The target was a YbjN domain-containing protein from bacteria.

Target sequence: MDSVRAQFEQLIDGSASEHNWVREEGHLVVSLPQGRRQQVDVEYFDHDGLPMVRFHTRIGSTRQIRSERLVFALELNWTLPHGAMAVHAETLAIVETMALAGARPEKVASVVVFLAEMADRYEKSFFGQDDY

Starting antibody Fv, with heavy chain (HC) and light chain (LC) each numbered sequentially: VH: EVQLQESGPSLVKPSQTLSLTCSVTGDSVTSGEWSWIRKFPGNKLEYMGYIDDRDKIVYHPSLKSRISITRDTSKNQYYLQLNSVTTEDTATYYCARGVGGYWGQGTSVTVSS VL: DIVLTQSPATLSVTPGDSVSLSCRASQSVYINLHWYQQKSHESPRLLIKYEILRASGIPSRFSGSGSGTDFTLSINSVETEDFGMYFCQQDFIDPFTFGGGTKLEIK

This is the structural model for those sequences.
């Protein structure tokens, strides 16, 4: 367990260096085109003794999003190559989990970048703005 | 399958209140967004307002002082009330659900003396 | 209010032609743009929701594209059943608004 997590931590450090992510406590700050940036959270957990990581990027509160757009988020999941939009503690987020054992750098990088890109793309669309 | 049907008067006098009913089958009016849309002569569409599954109600600003959208869950219906009508309110009125995946057949309303 | 400007106002085509209908928003509506068809004496019918997602039962000859302020509905190989009015609609900011429509008619 500690050895597997230590190896995964080294993998994350290497990926952050290669892709110029800023690594901070519990998250990665991913650079996007035109100087935009997104935070991708990194959460470790155990599932029946299997060491796991959850990458997630918050979109916002479900209390502020119309129910029609929550249904659209579920429909959109069918088209995604990675991850899924999910609700946790009344928060809409984009989530991907994987086992630490056997994790490959290119897979981790593609997941982290995809989650950041999805959050950047859809954050405005799901919440809209009242003009009044 | 969700079905919507408008009902109400086809002729209303100026200054009176227009009252329309949308009868819904195949879904509950407490689930989703339920809207009123009208089409004027000349094919111009106006989104009048909606009521959603959290009892949030949104009205078009130009109508806000004289429009009311309500629902009755026991009858599975929702309603449009438009006060102080003028000839400019002559239109075909539609009820619709969500992103407009389901529409009623529409009801033609003429405002005339 | 977000103004949606559709062009052209009328488009005359022969069945089998491929066409594009334009909808331009006065400010960004992101992906919150929907397309409807309305034939004579019928209710509007949803074609495309959220810019690109075809509604249930809509033939694949209909497709949507664009983002932000400029949106296009494309019809590949127009069929005789496709003639009628086409409207775009945004639901990003209240009040929700419709475009003025494009009439697709037989040449």
């Amino acid at each position: 367990m500690d050895s597997v997590r230590a190896q995964f931590e080294q993998l994350i450090d290497g990926s952050a260096s290669e892709h110029n992510w800023v690594r901070e406590e519990g998250h990665l700050v991913v650079s996007l085109p035109q100087g935009r940036r997104q935070q991708v959270d990194v959460e470790y957990f155990d599932h029946d003794g299997l060491p796991m990581v959850r990458f997630h990027t918050r979109i916002g509160s479900t209390r502020q999003i119309r129910s029609e757009r929550l249904v659209f988020a579920l429909e959109l999941n069918w088209t995604l190559p990675h991850g899924a939009m999910a609700v946790h503690a009344e928060t809409l987020a984009i989530v991907e989990t994987m086992a630490l054992a056997g994790a490959r750098p290119e897979k981790v990088a593609s997941v982290v970048v995809f989650l950041a890109e999805m959050a950047d793309r859809y954050e405005k669309s799901f919440f809209g703005q009242d003009d009044y | 399958e969700v079905q919507l049907q408008e009902s109400g008067p086809s002729l209303v006098k100026p200054s009176q209140t227009l009252s329309l009913t949308c009868s819904v089958t195949g879904d509950s009016v407490t689930s989703g967004e339920w809207s009123w849309i009208r089409k004027f002569p000349g094919n111009k569409l106006e989104y009048m307002g909606y009521i959603d599954d959290r009892d949030k109600i949104v009205y078009h600003p130009s109508l806000k002082s004289r429009i009311s959208i309500t629902r009755d869950t026991s009858k599975n219906q929702y309603y449009l009330q438009l006060n102080s009508v003028t000839t400019e309110d002559t239109a075909t009125y539609y009820c619709a659900r969500g992103v407009g995946g389901y529409w009623g057949q529409g009801t033609s309303v003429t405002v005339s003396s | 209010d977000i103004v949606l400007t559709q062009s052209p106002a009328t488009l005359s085509v022969t069945p089998g032609d491929s066409v594009s209908l334009s909808c331009r928003a006065s400010q960004s509506v992101y992906i919150n743009l929907h397309w409807y068809q309305q034939k004579s004496h019928e209710s509007p019918r949803l074609l495309i929701k959220y810019e690109i997602l075809r509604a249930s039962g809509i033939p694949s000859r209909f497709s949507g594209s664009g983002s932000g302020t400029d949106f296009t509905l494309s019809i590949n190989s127009v069929e005789t059943e496709d003639f009628g009015m086409y409207f775009c609609q945004q639901d990003f900011i209240d009040p929700f608004t419709f475009g003025g429509g494009t009439k697709l008619e037989i040449k």

Every structure and every effect on binding described here came from computation, not experiment.

We begin with LC I31V and LC D94E. I31, in CDR-L1, had rested against target F72, Y122 and S125, while D94, in CDR-L3, lay on target Y132, close to the like-charged D130. In this variant, the binder's predicted hold on the target was stronger, and both substitutions were kept. The smaller valine retained F72 and Y122 and made a backbone hydrogen bond to S125, perhaps by letting its loop settle closer. The glutamate packed on D130, with the like charges still close.

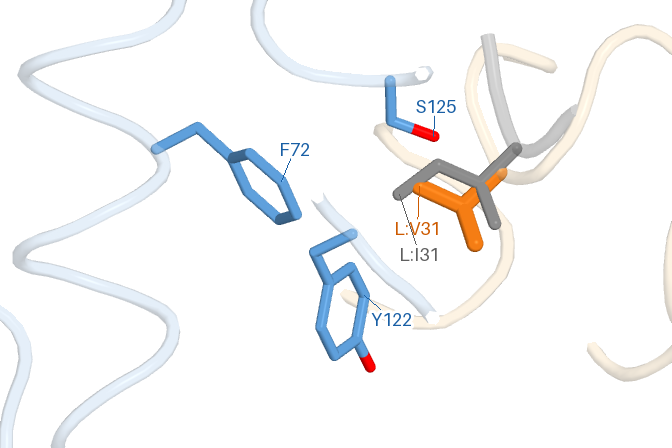
LC I31V beside target F72, Y122 and S125, with the old side chain gray, the new one orange and the target's residues blue. Here and below, any dashes link polar atoms that lie close in one sampled model; the discussion ignores those that don't recur across predictions.

Next came HC Y50E and HC V99S. Y50, in CDR-H2, had only grazed target R66, and V99, in CDR-H3, lay against target E68. With these substitutions, the modelled interaction was reinforced, and both were carried forward. E50 formed a salt bridge with R66, taking over from HC E33 and LC D91, while S99 hydrogen-bonded to R66 and E68. Polar groups plausibly suited this charged patch, though neither substitution can be credited alone.

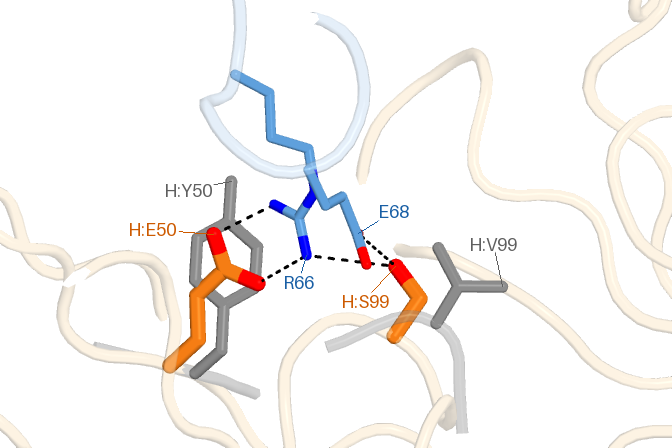
HC V99S and HC Y50E with target R66 and E68.

The third design combined HC G98A with LC N32D. G98 had scarcely reached target R66 and E68, whereas N32 hydrogen-bonded to both the backbone and side chain of target S125. Predicted affinity worsened sharply, and the pair was dropped. D32 gained a salt bridge with target R69 but lost the bond to the S125 backbone, probably because aspartate lacks asparagine's amide donor. A98 made little contact, and neighboring HC S99 stopped hydrogen-bonding to E68.

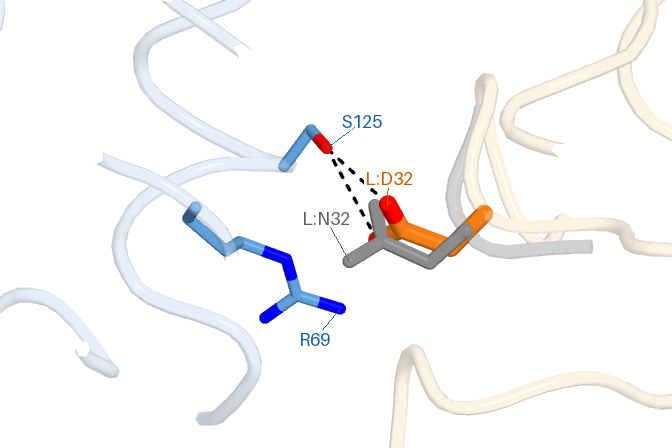
LC N32D with target R69 and S125.

Then came HC E33Y and LC F92Q. E33, in CDR-H1, had packed on target R66 and S67 and hydrogen-bonded to the helix backbone at S67 and E68. F92 covered target K124, G128 and Q129. The predicted effect was weaker binding, so neither was kept. Y33 retained only the packing on R66, and Q92 traded the ring's packing for a hydrogen bond to the K124 backbone. Either loss could have mattered.

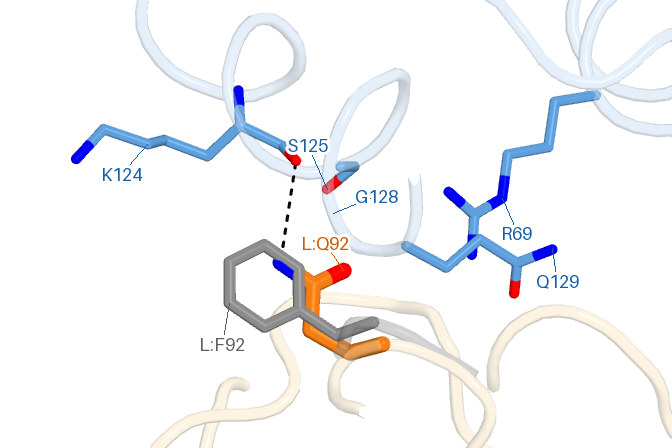
LC F92Q among target R69, K124, S125, G128 and Q129.

The fifth design carried HC S99A and LC D91G. S99 had hydrogen-bonded to target R66 and E68, and D91 sat near that same glutamate, its backbone bonded to target R69. Compared with the best design so far, this variant's computed affinity was lower, and it was set aside. Both positions kept their backbone bonds, but the serine's side-chain bonds vanished and CDR-L1 loosened from target S125. Removing the like charge beside E68 apparently did not compensate.

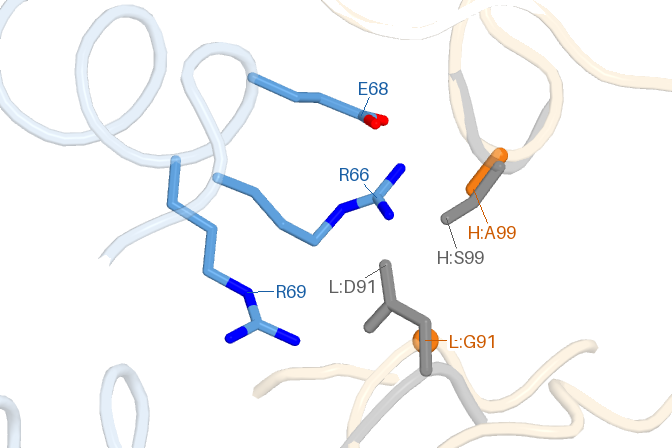
HC S99A and LC D91G with target R66, E68 and R69.

Now consider HC G98Y with LC I93G. G98 had offered almost nothing to target R66 and E68, while I93 leaned on target Q129. Here the binder's modelled grip was stronger, and this became the best design so far. Y98 packed against E68, LC Y50 gained a hydrogen bond to that glutamate, and G93 all but let go of Q129. The ring may have filled unused space beside the helix, although the glycine could also have helped by relaxing CDR-L3.

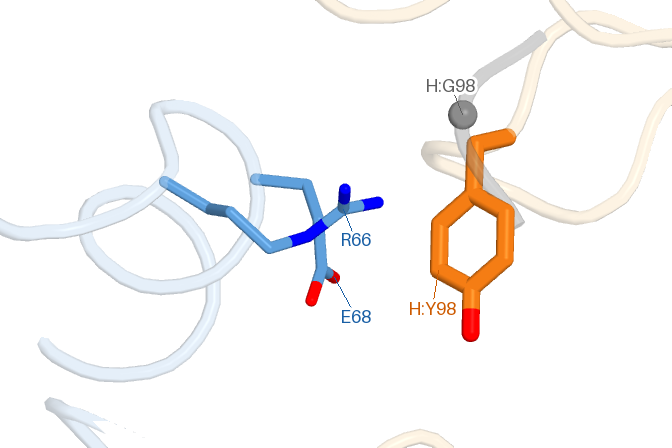
HC G98Y with target R66 and E68.

The seventh design paired HC G32R with LC Y30P. G32 had just brushed target S67, and Y30 lay on target K124. The predicted interaction was essentially undisturbed, and neither substitution was adopted. R32 merely skimmed target V71, proline still packed on K124, and LC Q27 picked up a hydrogen bond to target Q129. That lysine apparently did not need an aromatic partner at LC 30.

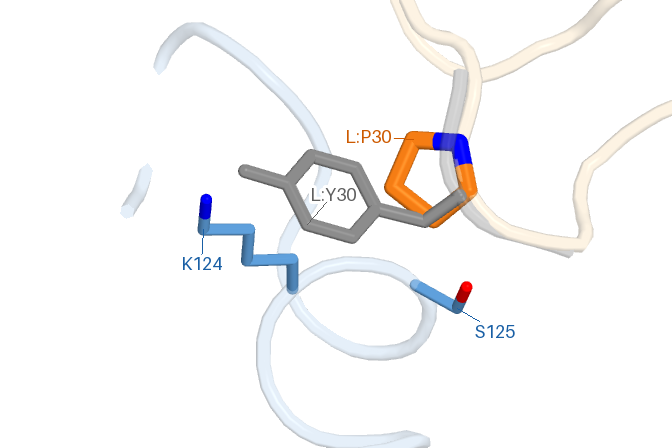
LC Y30P with target K124 and S125.

Position 50 then changed in both chains, with HC E50Y and LC Y50M. The glutamate had been salt-bridged to target R66, while the tyrosine packed on target E68 and F72 and hydrogen-bonded to E68. Computed affinity fell steeply, and both were rejected. The restored HC tyrosine found no steady contact, and methionine held only F72. HC E33 turned to a salt bridge with R66, as did LC D91, but gave up its bonds to the helix backbone. Replacement salt bridges seemingly could not make up for these losses.

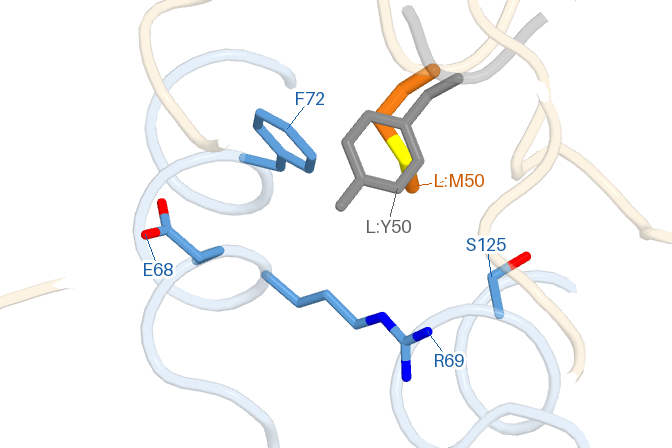
LC Y50M with target E68, R69, F72 and S125.

The ninth design put LC Y30P together with LC F92Y. Both original rings had touched target K124, with F92 also covering G128 and Q129. Binding was expected to be neither stronger nor weaker, so the best design so far stood. Proline again kept K124, and Y92 reproduced the phenylalanine's contacts, including its backbone bond with Q129. The added hydroxyl appeared to contribute little.

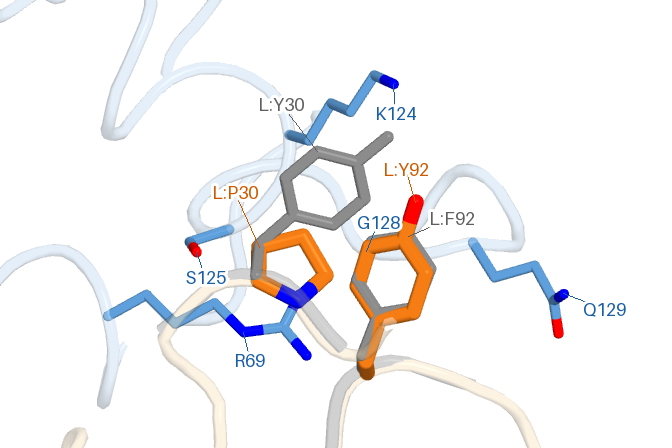
LC F92Y and LC Y30P with target R69, K124, S125, G128 and Q129.

HC G32R was then combined with LC F92Y, replacing the glycine at the edge of target S67 and the ring over target K124, G128 and Q129. The variant's predicted affinity was about that of the best design so far, which stayed in place. Arginine again hardly reached target V71, and tyrosine preserved the ring's packing. HC 32 was probably too peripheral to matter much.

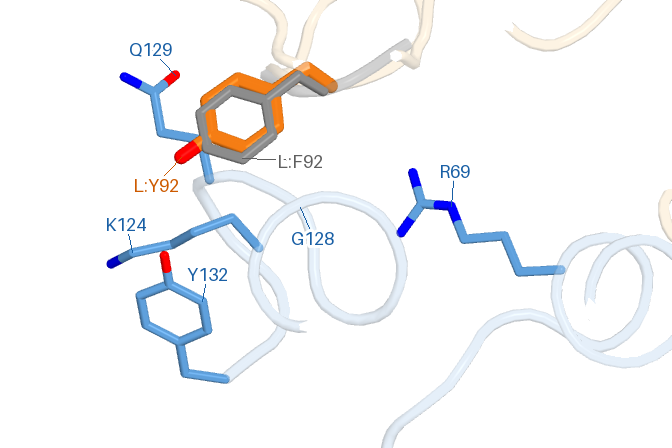
LC F92Y with target R69, K124, G128, Q129 and Y132.

The eleventh design joined HC S99V to LC F92Y. By this stage S99 simply packed on target E68, and F92 still lay across target K124, G128 and Q129. The binder's computed hold was about unchanged, and neither was retained. Valine made only glancing contact with E68, HC Y98 reached target R66, and Y92 behaved as before. With Y98 alongside, the serine's hydroxyl seemed dispensable.

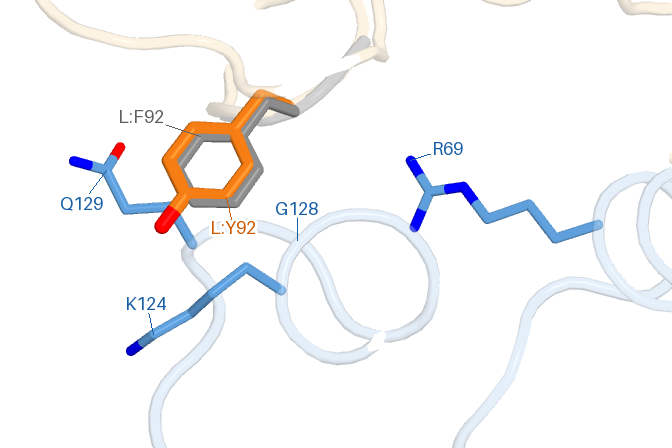
LC F92Y with target R69, K124, G128 and Q129.

Next were two neighbors, LC F92L and LC G93W. F92 had spanned target K124, G128 and Q129, whereas G93 hardly met Q129. These substitutions undermined the modelled interaction and were discarded. Leucine kept Q129 but lost K124 and G128, while tryptophan packed on Q129 and target D130. As with glutamine, a nonaromatic residue at 92 covered less of the target, though the bulky tryptophan may also have constrained the loop.

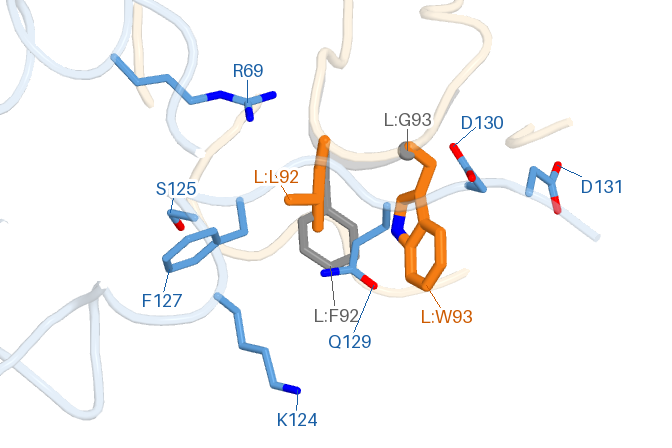
LC F92L and LC G93W with target R69, K124, S125, F127, Q129, D130 and D131.

The thirteenth design introduced HC E33D and LC F96Q. Both old residues had packed on target R66, and E33 also bonded to the backbone of target S67 and E68. Predicted affinity worsened, and the pair was not kept. D33 formed a salt bridge with R66 but lost the backbone bonds and sat near the like-charged E68, while Q96 largely withdrew from R66. Aspartate was probably too short to do glutamate's job, and the missing ring may have added to the cost.

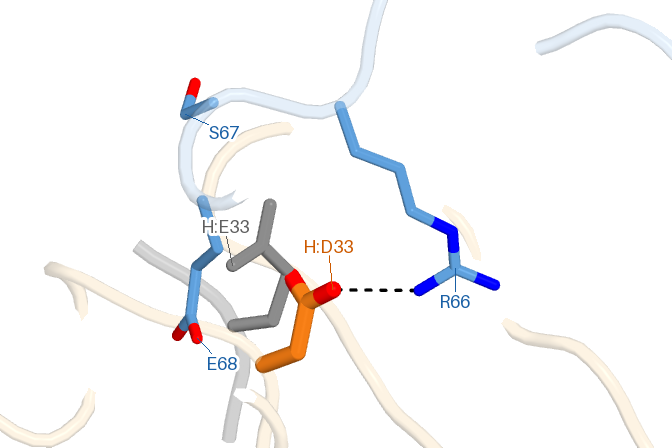
HC E33D with target R66, S67 and E68.

Then came LC V31I and LC E51A. V31 had packed on target F72 and Y122, with a backbone bond to S125, and E51 formed a salt bridge with target R121. The expected effect on binding was negligible, so the best design so far remained. Isoleucine packed on F72, Y122 and S125 without the backbone bond, and alanine had no steady contact. Unless the effects cancelled, neither that bond nor the salt bridge was essential.

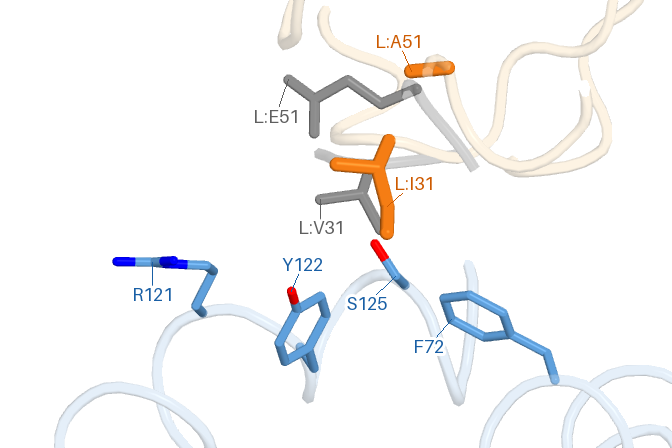
LC V31I and LC E51A with target F72, R121, Y122 and S125.

The fifteenth design replaced two tyrosines, through LC Y30E and LC Y50F. Y30 had rested on target K124, while Y50 lay on target E68 and F72, hydrogen-bonded to E68. Modelled affinity was lower than for the best design so far, and both were dropped. E30 packed on K124 without forming a salt bridge. F50 kept its packing and added target R69, but could not hydrogen-bond to E68. Methionine had also lost that bond, which points to the hydroxyl, although a cost from E30 cannot be excluded.

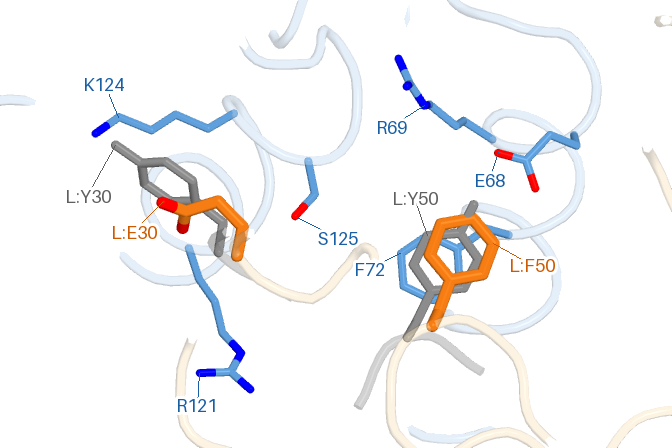
LC Y50F and LC Y30E with target E68, R69, F72, R121, K124 and S125.

HC E33D was next paired with LC Y30V. E33 had linked target R66 with the backbone of S67 and E68, and Y30 had covered target K124. The binder's predicted hold was weaker, and the variant was set aside. Aspartate again exchanged the backbone bonds for a salt bridge with R66, while valine only skimmed target R121, K124 and S125. The repeated loss strengthened the case for glutamate's reach, without isolating it.

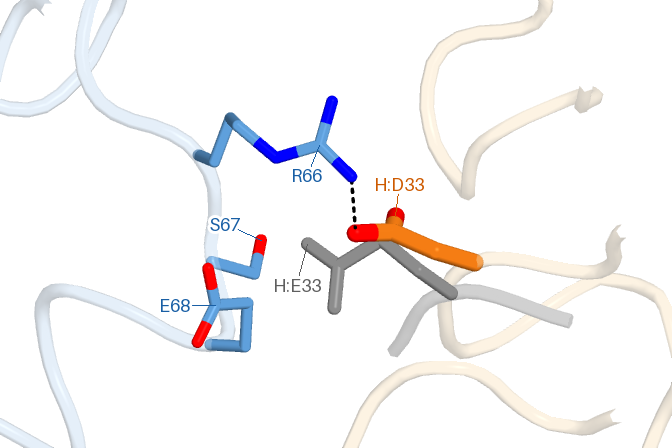
HC E33D with target R66, S67 and E68.

The seventeenth design combined HC K56Y with LC F92Y. K56, in CDR-H2, had packed on target Y132, and F92 on target K124, G128 and Q129. The computed interaction was much the same, and neither was adopted. Both tyrosines preserved their predecessors' packing, and LC E94 added a backbone bond to target D130. Y132 seemed equally well served by a lysine chain or a ring.

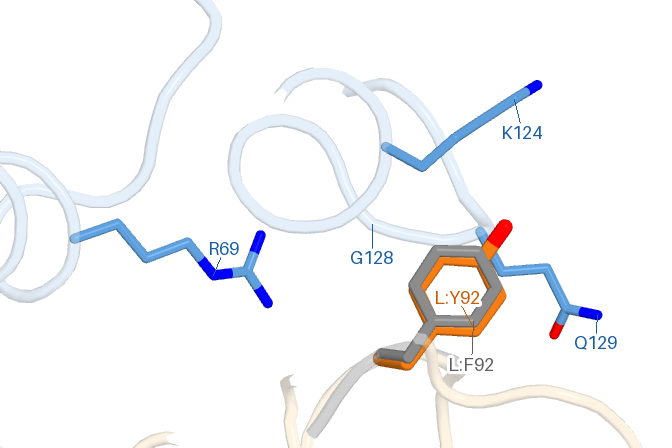
LC F92Y with target R69, K124, G128 and Q129.

The best design overall was therefore the sixth, carrying HC Y50E, G98Y and V99S and LC I31V, I93G and D94E. It was predicted to bind far better than the starting antibody, with a confidently modelled interface.

Final sequence: VH: EVQLQESGPSLVKPSQTLSLTCSVTGDSVTSGEWSWIRKFPGNKLEYMGEIDDRDKIVYHPSLKSRISITRDTSKNQYYLQLNSVTTEDTATYYCARYSGGYWGQGTSVTVSS VL: DIVLTQSPATLSVTPGDSVSLSCRASQSVYVNLHWYQQKSHESPRLLIKYEILRASGIPSRFSGSGSGTDFTLSINSVETEDFGMYFCQQDFGEPFTFGGGTKLEIK

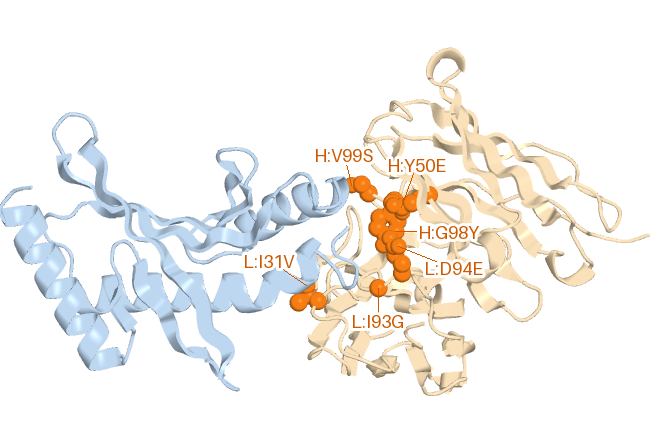
The whole final complex, with the target pale blue, the binder pale orange and side chains that differ from the start as orange spheres.

So what did this target want? Substitutions always came in pairs, so the individual preferences remain inferences. Around target R66, S67 and E68, the predictions favored glutamate at HC 50 for the salt bridge, glutamate at HC 33 to reach the helix backbone, and phenylalanine at LC 96 against the arginine. They also favored tyrosine at HC 98 to pack on E68, and at LC 50 to hydrogen-bond to E68 while covering F72.

Further along the target, they favored a branched hydrophobic residue at LC 31 against F72 and Y122, asparagine at LC 32 for the S125 backbone, and an aromatic ring at LC 92 over K124, G128 and Q129, with glycine beside it. HC 32, 56 and 99 and LC 51 tolerated some change.

The predictions argued against shortening HC E33, removing the hydroxyl of LC Y50 or losing the ring at LC 92. Above all, they discouraged trading hydrogen bonds to the target's backbone for salt bridges with its arginines: each design that simply made that trade was predicted to bind more weakly.